Designing a minibinder against a Rhodospirillales response regulator

A phenylalanine near the start of one helix is the landmark of this site, flanked by further aromatic side chains and by acidic ones. The target is a two-component system response regulator from Rhodospirillales, possibly a single domain of it, and the binder has 92 residues. All structures and binding effects described here are computed, not measured.

Target sequence: MRLVLNFAWEHPTQPKPRGKGEENSMAAILVIEDDEFFQNFLELVLSGEGHDVRIAVDGEAGLAAASTLPPDLILCDMSMPKMTGFEVIRELKKIDETKDIPVIALSAHDTSADHDEAFTAGAAAYETKPIEMDRLIDSVNKALAGEAPGGS

Starting binder: PLRFIFSADASPRQRRMAYVYARANMFIYVAREEDPELSAEDAEEYLSDLYPDLDVDVRLSPSGTSFLVSIDGEPPVELPFDDPNDFFRRLR

Computed backbone of the complex, before any changes:
């Protein structure tokens, strides 16, 4: 049994017909994560929930993937080399084609400063590692439904 | 290149078993990395709390370098401490 990791470019999207007793919709989710373990874990969980998952291994690859084929949702690790997830979120929010895509921030740190910076950059939610599977699924569902992370 | 598909081809049971093993790997990658003395019994308790309907057994390998995880009497899956991605490479 093998997990398939798809690169962002050349990733075809096929709509699934409704009315076959399957789930109603599949979301296109882009995961921006440099750690191979979390790449594999996130793809397993989100694909198991019926989503079409793409992996970008760093922030620059993530920005390129989001611009080339805008996803419905982005999960972005905050602590990446070279380009941090905060920088990725800020760049996504500058571009008309990607600024409205909800971004869930993933972080090993659970400090109020990191939370504040993520939401100031434009994150829709903030989740800490180790990743609680049910909490992640709930955050994904809320973000896809357009629910604000508490609004202000 | 080969593609793993968690698509219509994967049975619900296959997906659930993969989730259990992935959570065992998460225990290794995160919890045991911080505290290498966490035991097979600690891992078994963690998994049994998450999946109370499954008969989860976790044992330390004879070499002491892996957990051996079995679910509902299925053959155990070996999860090495030094290569937590080994399981993901073995998924189909």
């Amino acid at each position: 049994m093998r997990l398939v990791l798809n690169f962002a470019w050349e990733h075809p999207t096929q709509p699934k017909p409704r009315g076959k007793g399957e789930e109603n919709s599949m979301a296109a989710i882009l995961v921006i994560e440099d750690d191979e373990f979390f790449q594999n874990f996130l793809e397993l969980v989100l694909s198991g929930e019926g989503h079409d998952v793409r992996i970008a291994v760093d922030g620059e690859a993530g920005l390129a993937a989001a611009s080339t084929l805008p996803p419905d949702l982005i999960l972005c690790d905050m602590s990446m080399p070279k380009m941090t997830g905060f920088e990725v979120i800020r760049e996504l929010k500058k571009i008309d084609e990607t600024k409205d895509i909800p971004v869930i921030a993933l972080s090993a740190h659970d400090t109020s400063a990191d939370h504040d910076e993520a939401f100031t950059a434009g994150a829709a939610a903030y989740e800490t590692k180790p990743i609680e599977m049910d909490r992640l699924i709930d955050s994904v569902n809320k973000a896809l439904a357009g629910e604000a992370p508490g609004g202000s | 290149p080969l593609r793993f598909i968690f698509s219509a081809d994967a049975s619900p049971r296959q997906r659930r078993m993969a989730y259990v093993y992935a959570r065992a790997n998460m225990f290794i990658y995160v919890a045991r990395e911080e505290d290498p003395e966490l035991s097979a019994e600690d891992a078994e308790e963690y998994l049994s709390d998450l999946y109370p309907d499954l008969d989860v057994d976790v044992r330390l390998s004879p070499s002491g370098t892996s957990f051996l995880v079995s679910i509902d009497g299925e053959p155990p899956v070996e999860l090495p401490f030094d290569d937590p991605n080994d399981f993901f490479r073995r998924l189909r």

That landmark, the target's Phe37, is initially surrounded by Asn25, Met26 and Tyr29 from the binder's first helix, Pro84 from a loop, and Asn85 and Phe88 from its third helix. Each step mutates the best binder so far, called the reference, and is compared with it.

1. Would ordering Phe4 to Leu with Ile5 to Arg give a better binder? In this binder loop, Phe4 has no steady partner and Ile5 grazes the target's Val4. No, the prediction is a worse binder. Leu4 meets the target's Phe7, Trp9 and Leu44, while Arg5 touches Glu10 and forms a backbone hydrogen bond with Ala8. The binder shifts, and the new contacts apparently do not compensate.

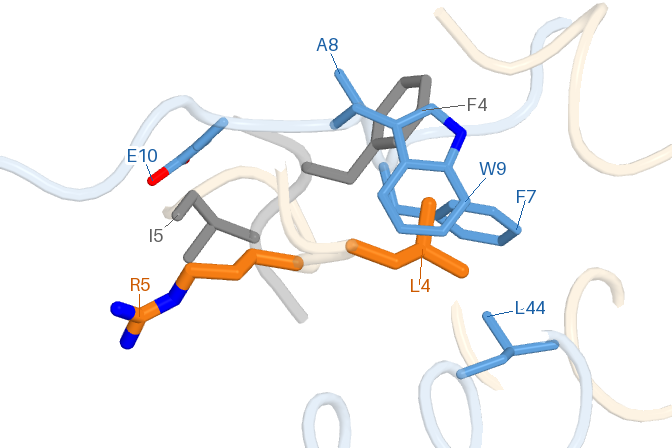
Phe4 to Leu and Ile5 to Arg near the target's Phe7, Trp9, Glu10 and Leu44, with old side chains gray, new ones orange and target residues blue. Only one of the repeated predictions is pictured each time, with dashes for its possible hydrogen bonds; the text follows the consensus of the predictions, so the two can differ.

2. What is the expected outcome of Tyr51 to Phe, at a loop position with no lasting target contact? Binding is likely improved, and this becomes the reference. Phe51 makes no steady contact either, but the binder moves, bringing its Met26 against the target's Ile131 and its Phe27 against Pro130. Any benefit from removing the hydroxyl is presumably indirect.

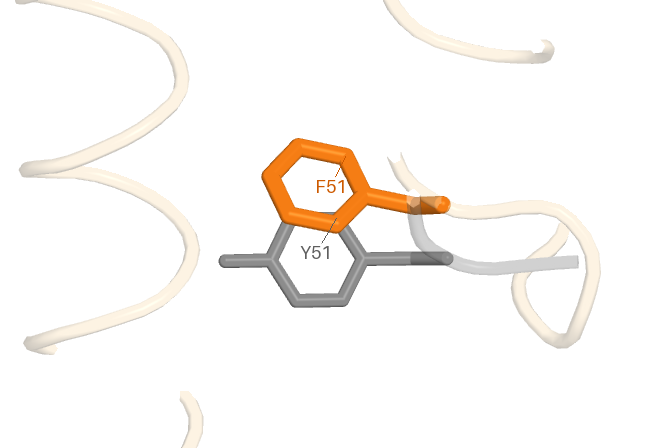
Tyr51 to Phe, with no target residue close enough to draw.

3. Is Phe4 to Leu with Ile5 to Arg harmful or helpful now? Phe4 here rests against the target's Glu43 and Leu44, and Ile5 brushes Ala8. The pair is predicted to be harmful. Leu4 keeps only Leu44, Arg5 skims Ala8 and Trp9, and the binder's Tyr19 loses the target's Leu44. Thinner coverage of that helix may be the cost in this setting.

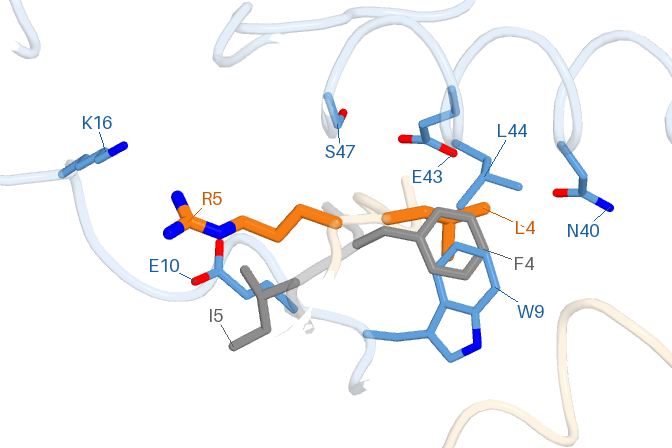
Phe4 to Leu and Ile5 to Arg near the target's Trp9, Glu43 and Leu44.

4. Would Ile5 to Arg with Val30 to Phe make a better binder? Ile5 grazes the target's Ala8, while Val30, in the first helix, nestles against its Phe38 and Pro130. No, it is predicted to be far worse. The complex cannot be modelled reliably. A ring may be too bulky for the valine's space, though that mutation is not tested alone.

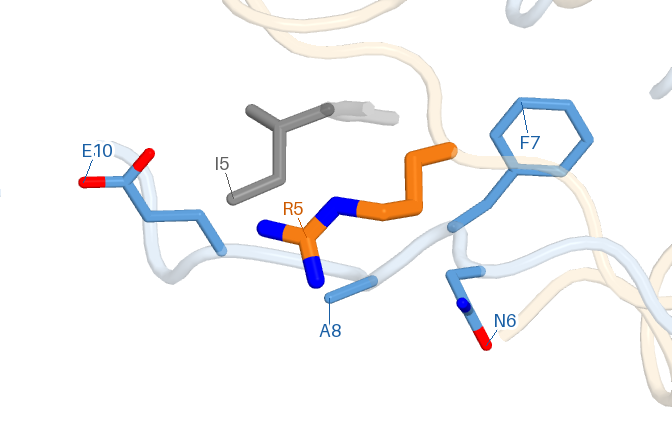
Ile5 to Arg, overlaid on the earlier pose, near the target's Phe7, Ala8 and Glu10.

5. How should Asn25 to Leu with Glu33 to Arg compare with the reference? Both lie in the first helix, where Asn25 touches the target's Phe37 and Glu33 has no steady partner. Binding is likely improved, and both mutations are kept. In a shifted pose, Leu25 only brushes Phe37, while Arg33 forms a salt bridge with the target's Asp35. Swapping a negative charge for a positive one near that aspartate is a plausible reason, but the leucine may contribute.

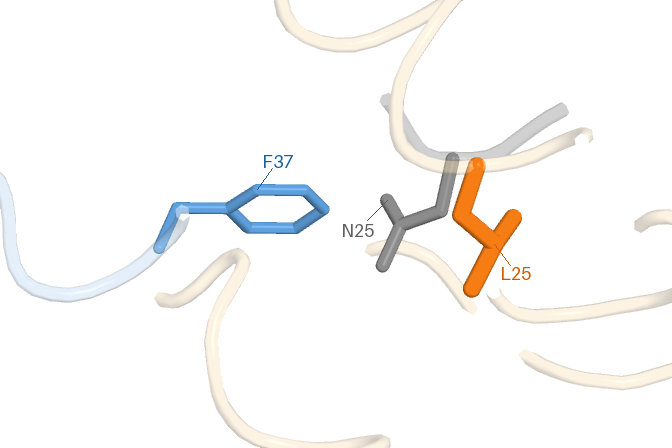
Asn25 to Leu beside the target's Phe37.

6. Does Tyr19 to Arg with Tyr29 to Phe harm or help? Tyr19 covers the target's Leu44, Gly48 and Met133; Tyr29 lies against its Phe37 and Phe38 and hydrogen-bonds to Asp35. The predicted harm is large. The binder docks differently, with Arg19 forming a salt bridge to the target's Asp134 and Phe29 keeping the rings but losing Asp35. Abandoning a hydrophobic patch and losing a hydrogen bond could both matter.

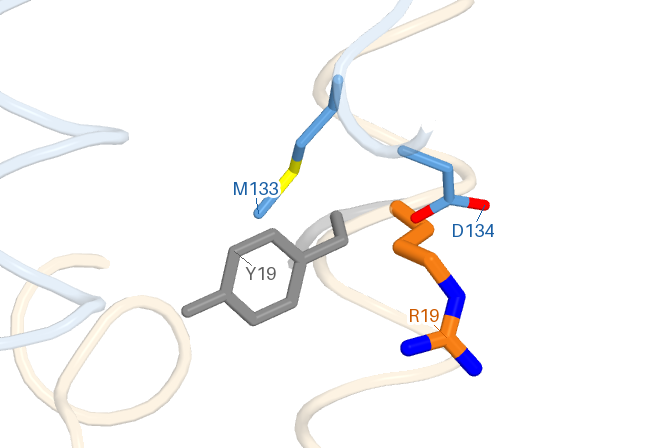
Tyr19 to Arg near the target's Met133 and Asp134.

7. Would Met17 to Val be worth ordering? This first-helix methionine leans on the target's Phe7 and Trp9. No, the computed binder is far worse. Val17 holds no steady contact, and the binder adopts another orientation. Valine is shorter and its branched shape suits helices poorly, so lost reach or a less stable helix could be responsible.

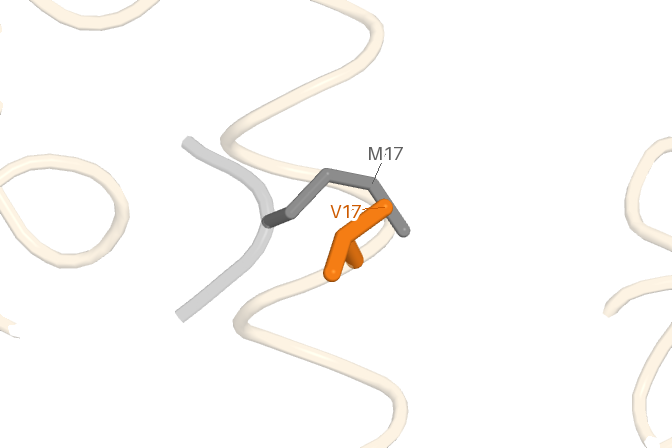
Met17 to Val, with no target residue within drawing range.

8. What is expected of Met26 to Lys with Phe88 to Leu? Met26 sits among the target's Phe37, Phe38, Phe41, Pro130 and Ile131, and Phe88 spans its Phe37, Asn40, Phe41 and Leu44. Binding is likely to be severely impaired. No dependable binding mode emerges. Putting a charge in a hydrophobic pocket and shrinking a nearby ring probably undermine the core, in unknown shares.

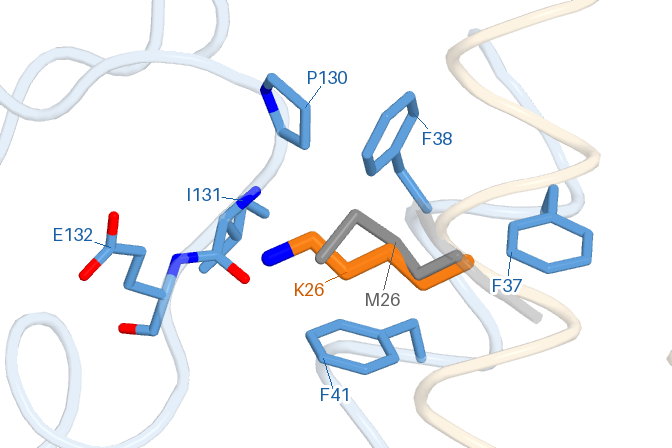
Met26 to Lys, overlaid on the earlier pose, among the target's Phe37, Phe38, Phe41, Pro130 and Ile131.

9. Is Arg3 to Glu with Leu79 to Arg harmful or helpful? Arg3 has a salt bridge to the target's Asp52 and a backbone hydrogen bond to its Glu43, while Leu79, on a strand, grazes Phe37. It is predicted to be very harmful. Neither new residue holds the target, and the binder sits differently. Glu3 may be repelled by the acidic surface, or Arg79 may disturb the binder's own packing.

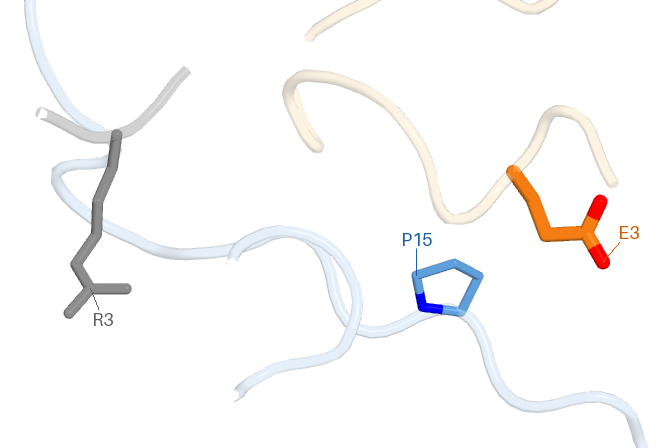
Arg3 to Glu near the target's Pro15.

10. Would ordering Arg23 to Gln with Leu54 to Ala give a better binder? Arg23, in the first helix, lightly touches the target's Phe41 and Met133, and the loop residue Leu54 brushes its His11. Yes, a better binder is predicted, and both mutations enter the reference. Gln23 settles against the target's Met133 and hydrogen-bonds to the backbone of Ile131 and Met133, while Ala54 just grazes Met1. A neutral amide suits exposed backbone, making glutamine the likelier, though unproven, contributor.

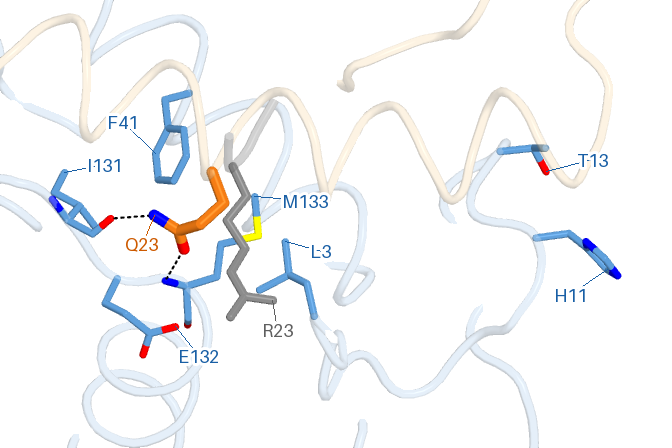
Arg23 to Gln beside the target's Phe41, Ile131 and Met133.

11. What outcome is expected from Arg3 to Gln with Tyr29 to Leu? Arg3 now touches the target's Pro15, bonds to the backbone of Gly50 and His51, and pairs with Asp52; Tyr29 still holds its Asp35, Phe37 and Phe38. Binding is likely impaired. After a shift, Gln3 has just a backbone hydrogen bond to the target's Glu43, and Leu29 reaches only Phe37. Leucine lacks both the ring and the hydroxyl, which may explain the decline.

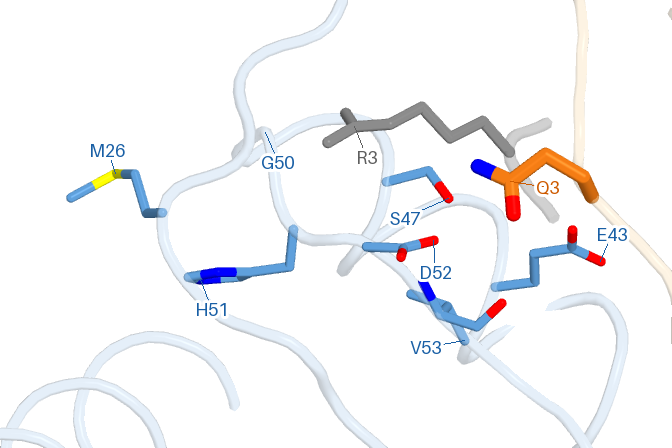
Arg3 to Gln near the target's Glu43, Gly50, His51 and Asp52.

12. Does Phe4 to Leu with Ile5 to Arg harm or help this reference? Phe4 touches the target's Glu43 and Leu44 and has a backbone hydrogen bond to Ser47, while Ile5 has no steady partner. Neither; the prediction is roughly neutral, so the reference stays. Leu4 moves to the target's Asn40, Arg5 stays unengaged, and the binder's Leu91 picks up the target's Leu44. This pair's effect seems to depend on the surrounding design.

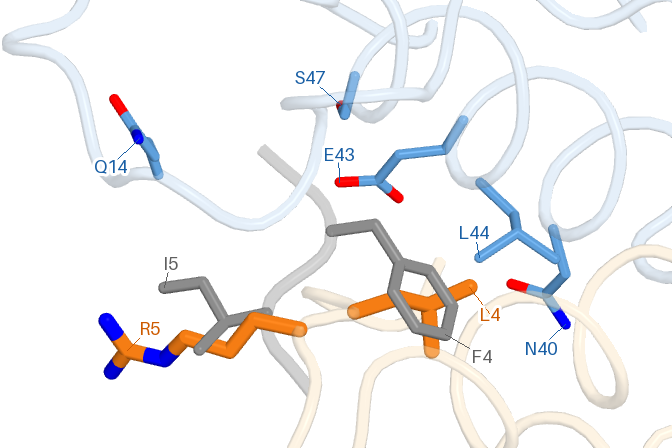
Phe4 to Leu and Ile5 to Arg near the target's Asn40, Glu43, Leu44 and Ser47.

13. Would Phe4 to Tyr with Asn85 to Ser give a better binder? Phe4 holds the target's Glu43, Leu44 and Ser47; Asn85 touches its Glu36 and Phe37 and hydrogen-bonds to Asn40 and the Phe37 backbone. No, an equivalent binder is predicted. Tyr4 keeps only Glu43, and Ser85 keeps Glu36 and the backbone bond. A new salt bridge from the binder's Arg89 to the target's Glu36 may offset the losses.

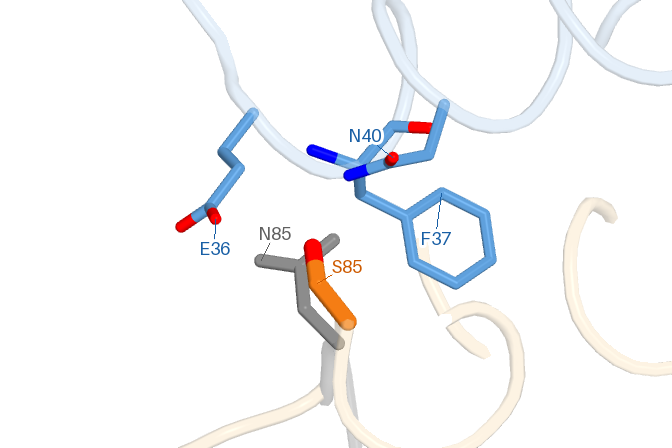
Asn85 to Ser beside the target's Glu36, Phe37 and Asn40.

14. How is Val20 to Phe with Asn85 to Tyr expected to fare? Val20, in the first helix, touches the target's Met1 and Leu5, and Asn85 bonds to its Phe37 and Asn40. Binding is likely much impaired. The binder shifts, Phe20 meets the target's Trp9, and Tyr85 touches Glu36 and Phe37 without the hydrogen bonds. Either ring may be too large for its place.

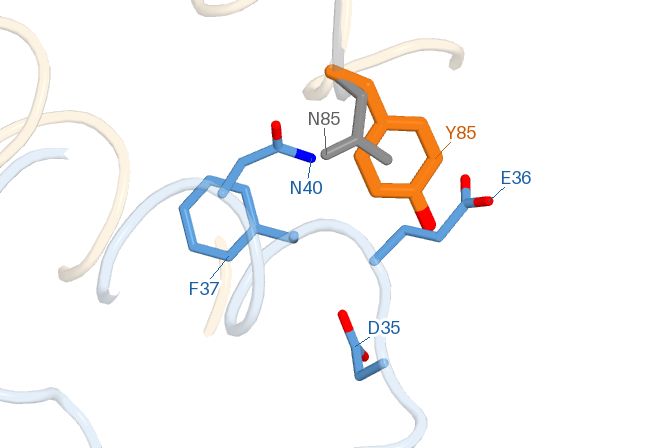
Asn85 to Tyr near the target's Glu36, Phe37 and Asn40.

15. Is Arg16 to Leu with Asp53 to Thr harmful or helpful? Arg16, in the first helix, skims the target's Leu5 and Glu10, and the loop residue Asp53 touches its Arg2. The computed effect is harmful. The binder moves, leaving Leu16 grazing the target's Trp9 and Thr53 without a partner. Removing an acid from beside an arginine may be the cost.

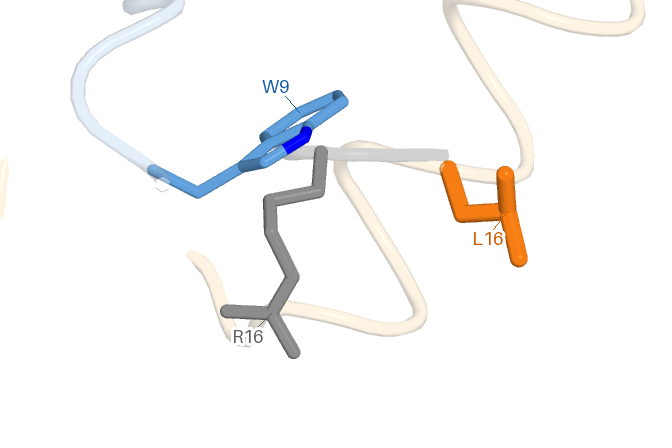
Arg16 to Leu near the target's Trp9.

16. Would ordering Pro12 to Gln with Arg16 to Tyr improve the binder? Pro12, in the same helix, has no steady partner, and Arg16 brushes the target's Leu5 and Glu10. No, the prediction is about the same. Gln12 grazes the target's Trp9, and Tyr16 lies against Leu5 and Trp9 as the binder shifts. Arginine thus appears replaceable here.

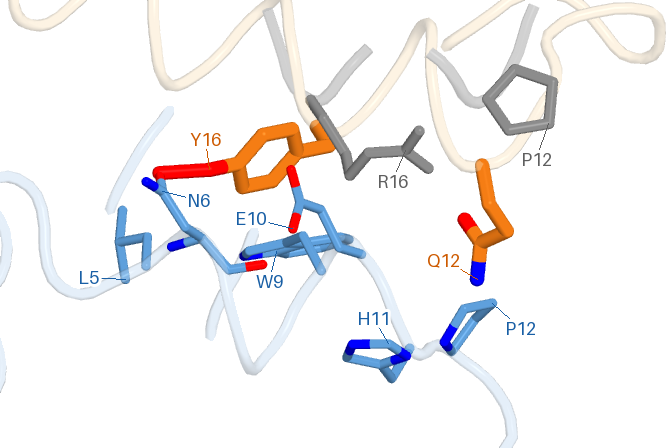
Pro12 to Gln and Arg16 to Tyr near the target's Leu5, Trp9 and Glu10.

17. What is the expected outcome of Pro1 to Gln with Arg3 to Ile? Both touch the target's Asp52, and Arg3 also holds its Pro15, Gly50 and His51. Binding is likely comparable to the reference. Gln1 skims the target's Glu43 and Val53, Ile3 loses contact, and the binder's Phe88 and Leu91 gain the target's Leu44. The Arg3 salt bridge seems dispensable, which points toward the accompanying mutations, or the added negative charge, in steps 9 and 11.

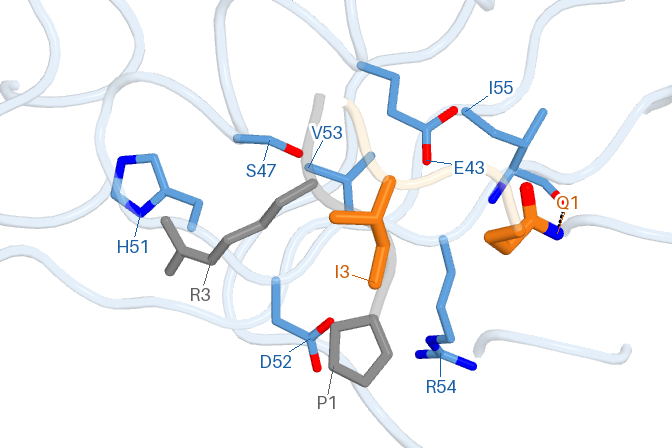
Pro1 to Gln and Arg3 to Ile near the target's Glu43, Asp52 and Val53.

18. Does Phe27 to Leu with Tyr29 to Ala harm or help? Phe27, in the first helix, covers the target's Pro130 and Glu132, and Tyr29 engages its Asp35, Phe37 and Phe38. The pair is predicted to do great harm. In a shifted pose, Leu27 keeps only Pro130 and Ala29 only Phe37. Smaller side chains probably leave this surface poorly covered.

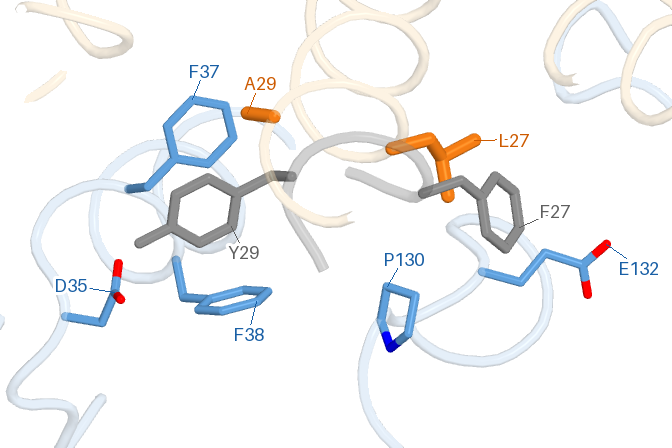
Phe27 to Leu and Tyr29 to Ala near the target's Asp35, Phe37, Phe38, Pro130 and Glu132.

The best design overall comes from step 10 and carries Arg23 to Gln, Asn25 to Leu, Glu33 to Arg, Tyr51 to Phe and Leu54 to Ala. It is predicted to bind far better than the start, with a confidently modelled interface.

Final binder: PLRFIFSADASPRQRRMAYVYAQALMFIYVARREDPELSAEDAEEYLSDLFPDADVDVRLSPSGTSFLVSIDGEPPVELPFDDPNDFFRRLR

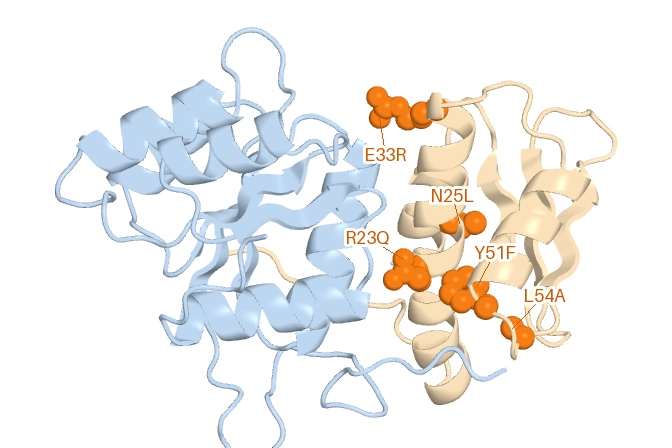
The whole final complex, with the target pale blue, the binder pale orange and side chains that differ from the start as orange spheres.

The predictions favor hydrophobic coverage of the target's Phe37, Phe38, Phe41 and Leu44 and of its loop around Pro130. The binder supplies this with a flexible Met26, a compact Val30 and rings at positions 19, 27, 29 and 88, aided by a long side chain at 17. Around that core, they favor Tyr29 and Arg33 facing the target's Asp35, Gln23 bonding to its Ile131 and Met133 backbone, and a small polar residue at binder position 85. Every variant that replaces Tyr29 is predicted to fare worse, whereas the contacts of the binder's first few residues look more expendable.

The predictions disfavor charges at binder positions 19 and 26, smaller core side chains, valine at 17, and bulky rings at 20, 30 and 85. Only the mutations at 17 and 51 are tested singly, so the other preferences are inferred from pairs.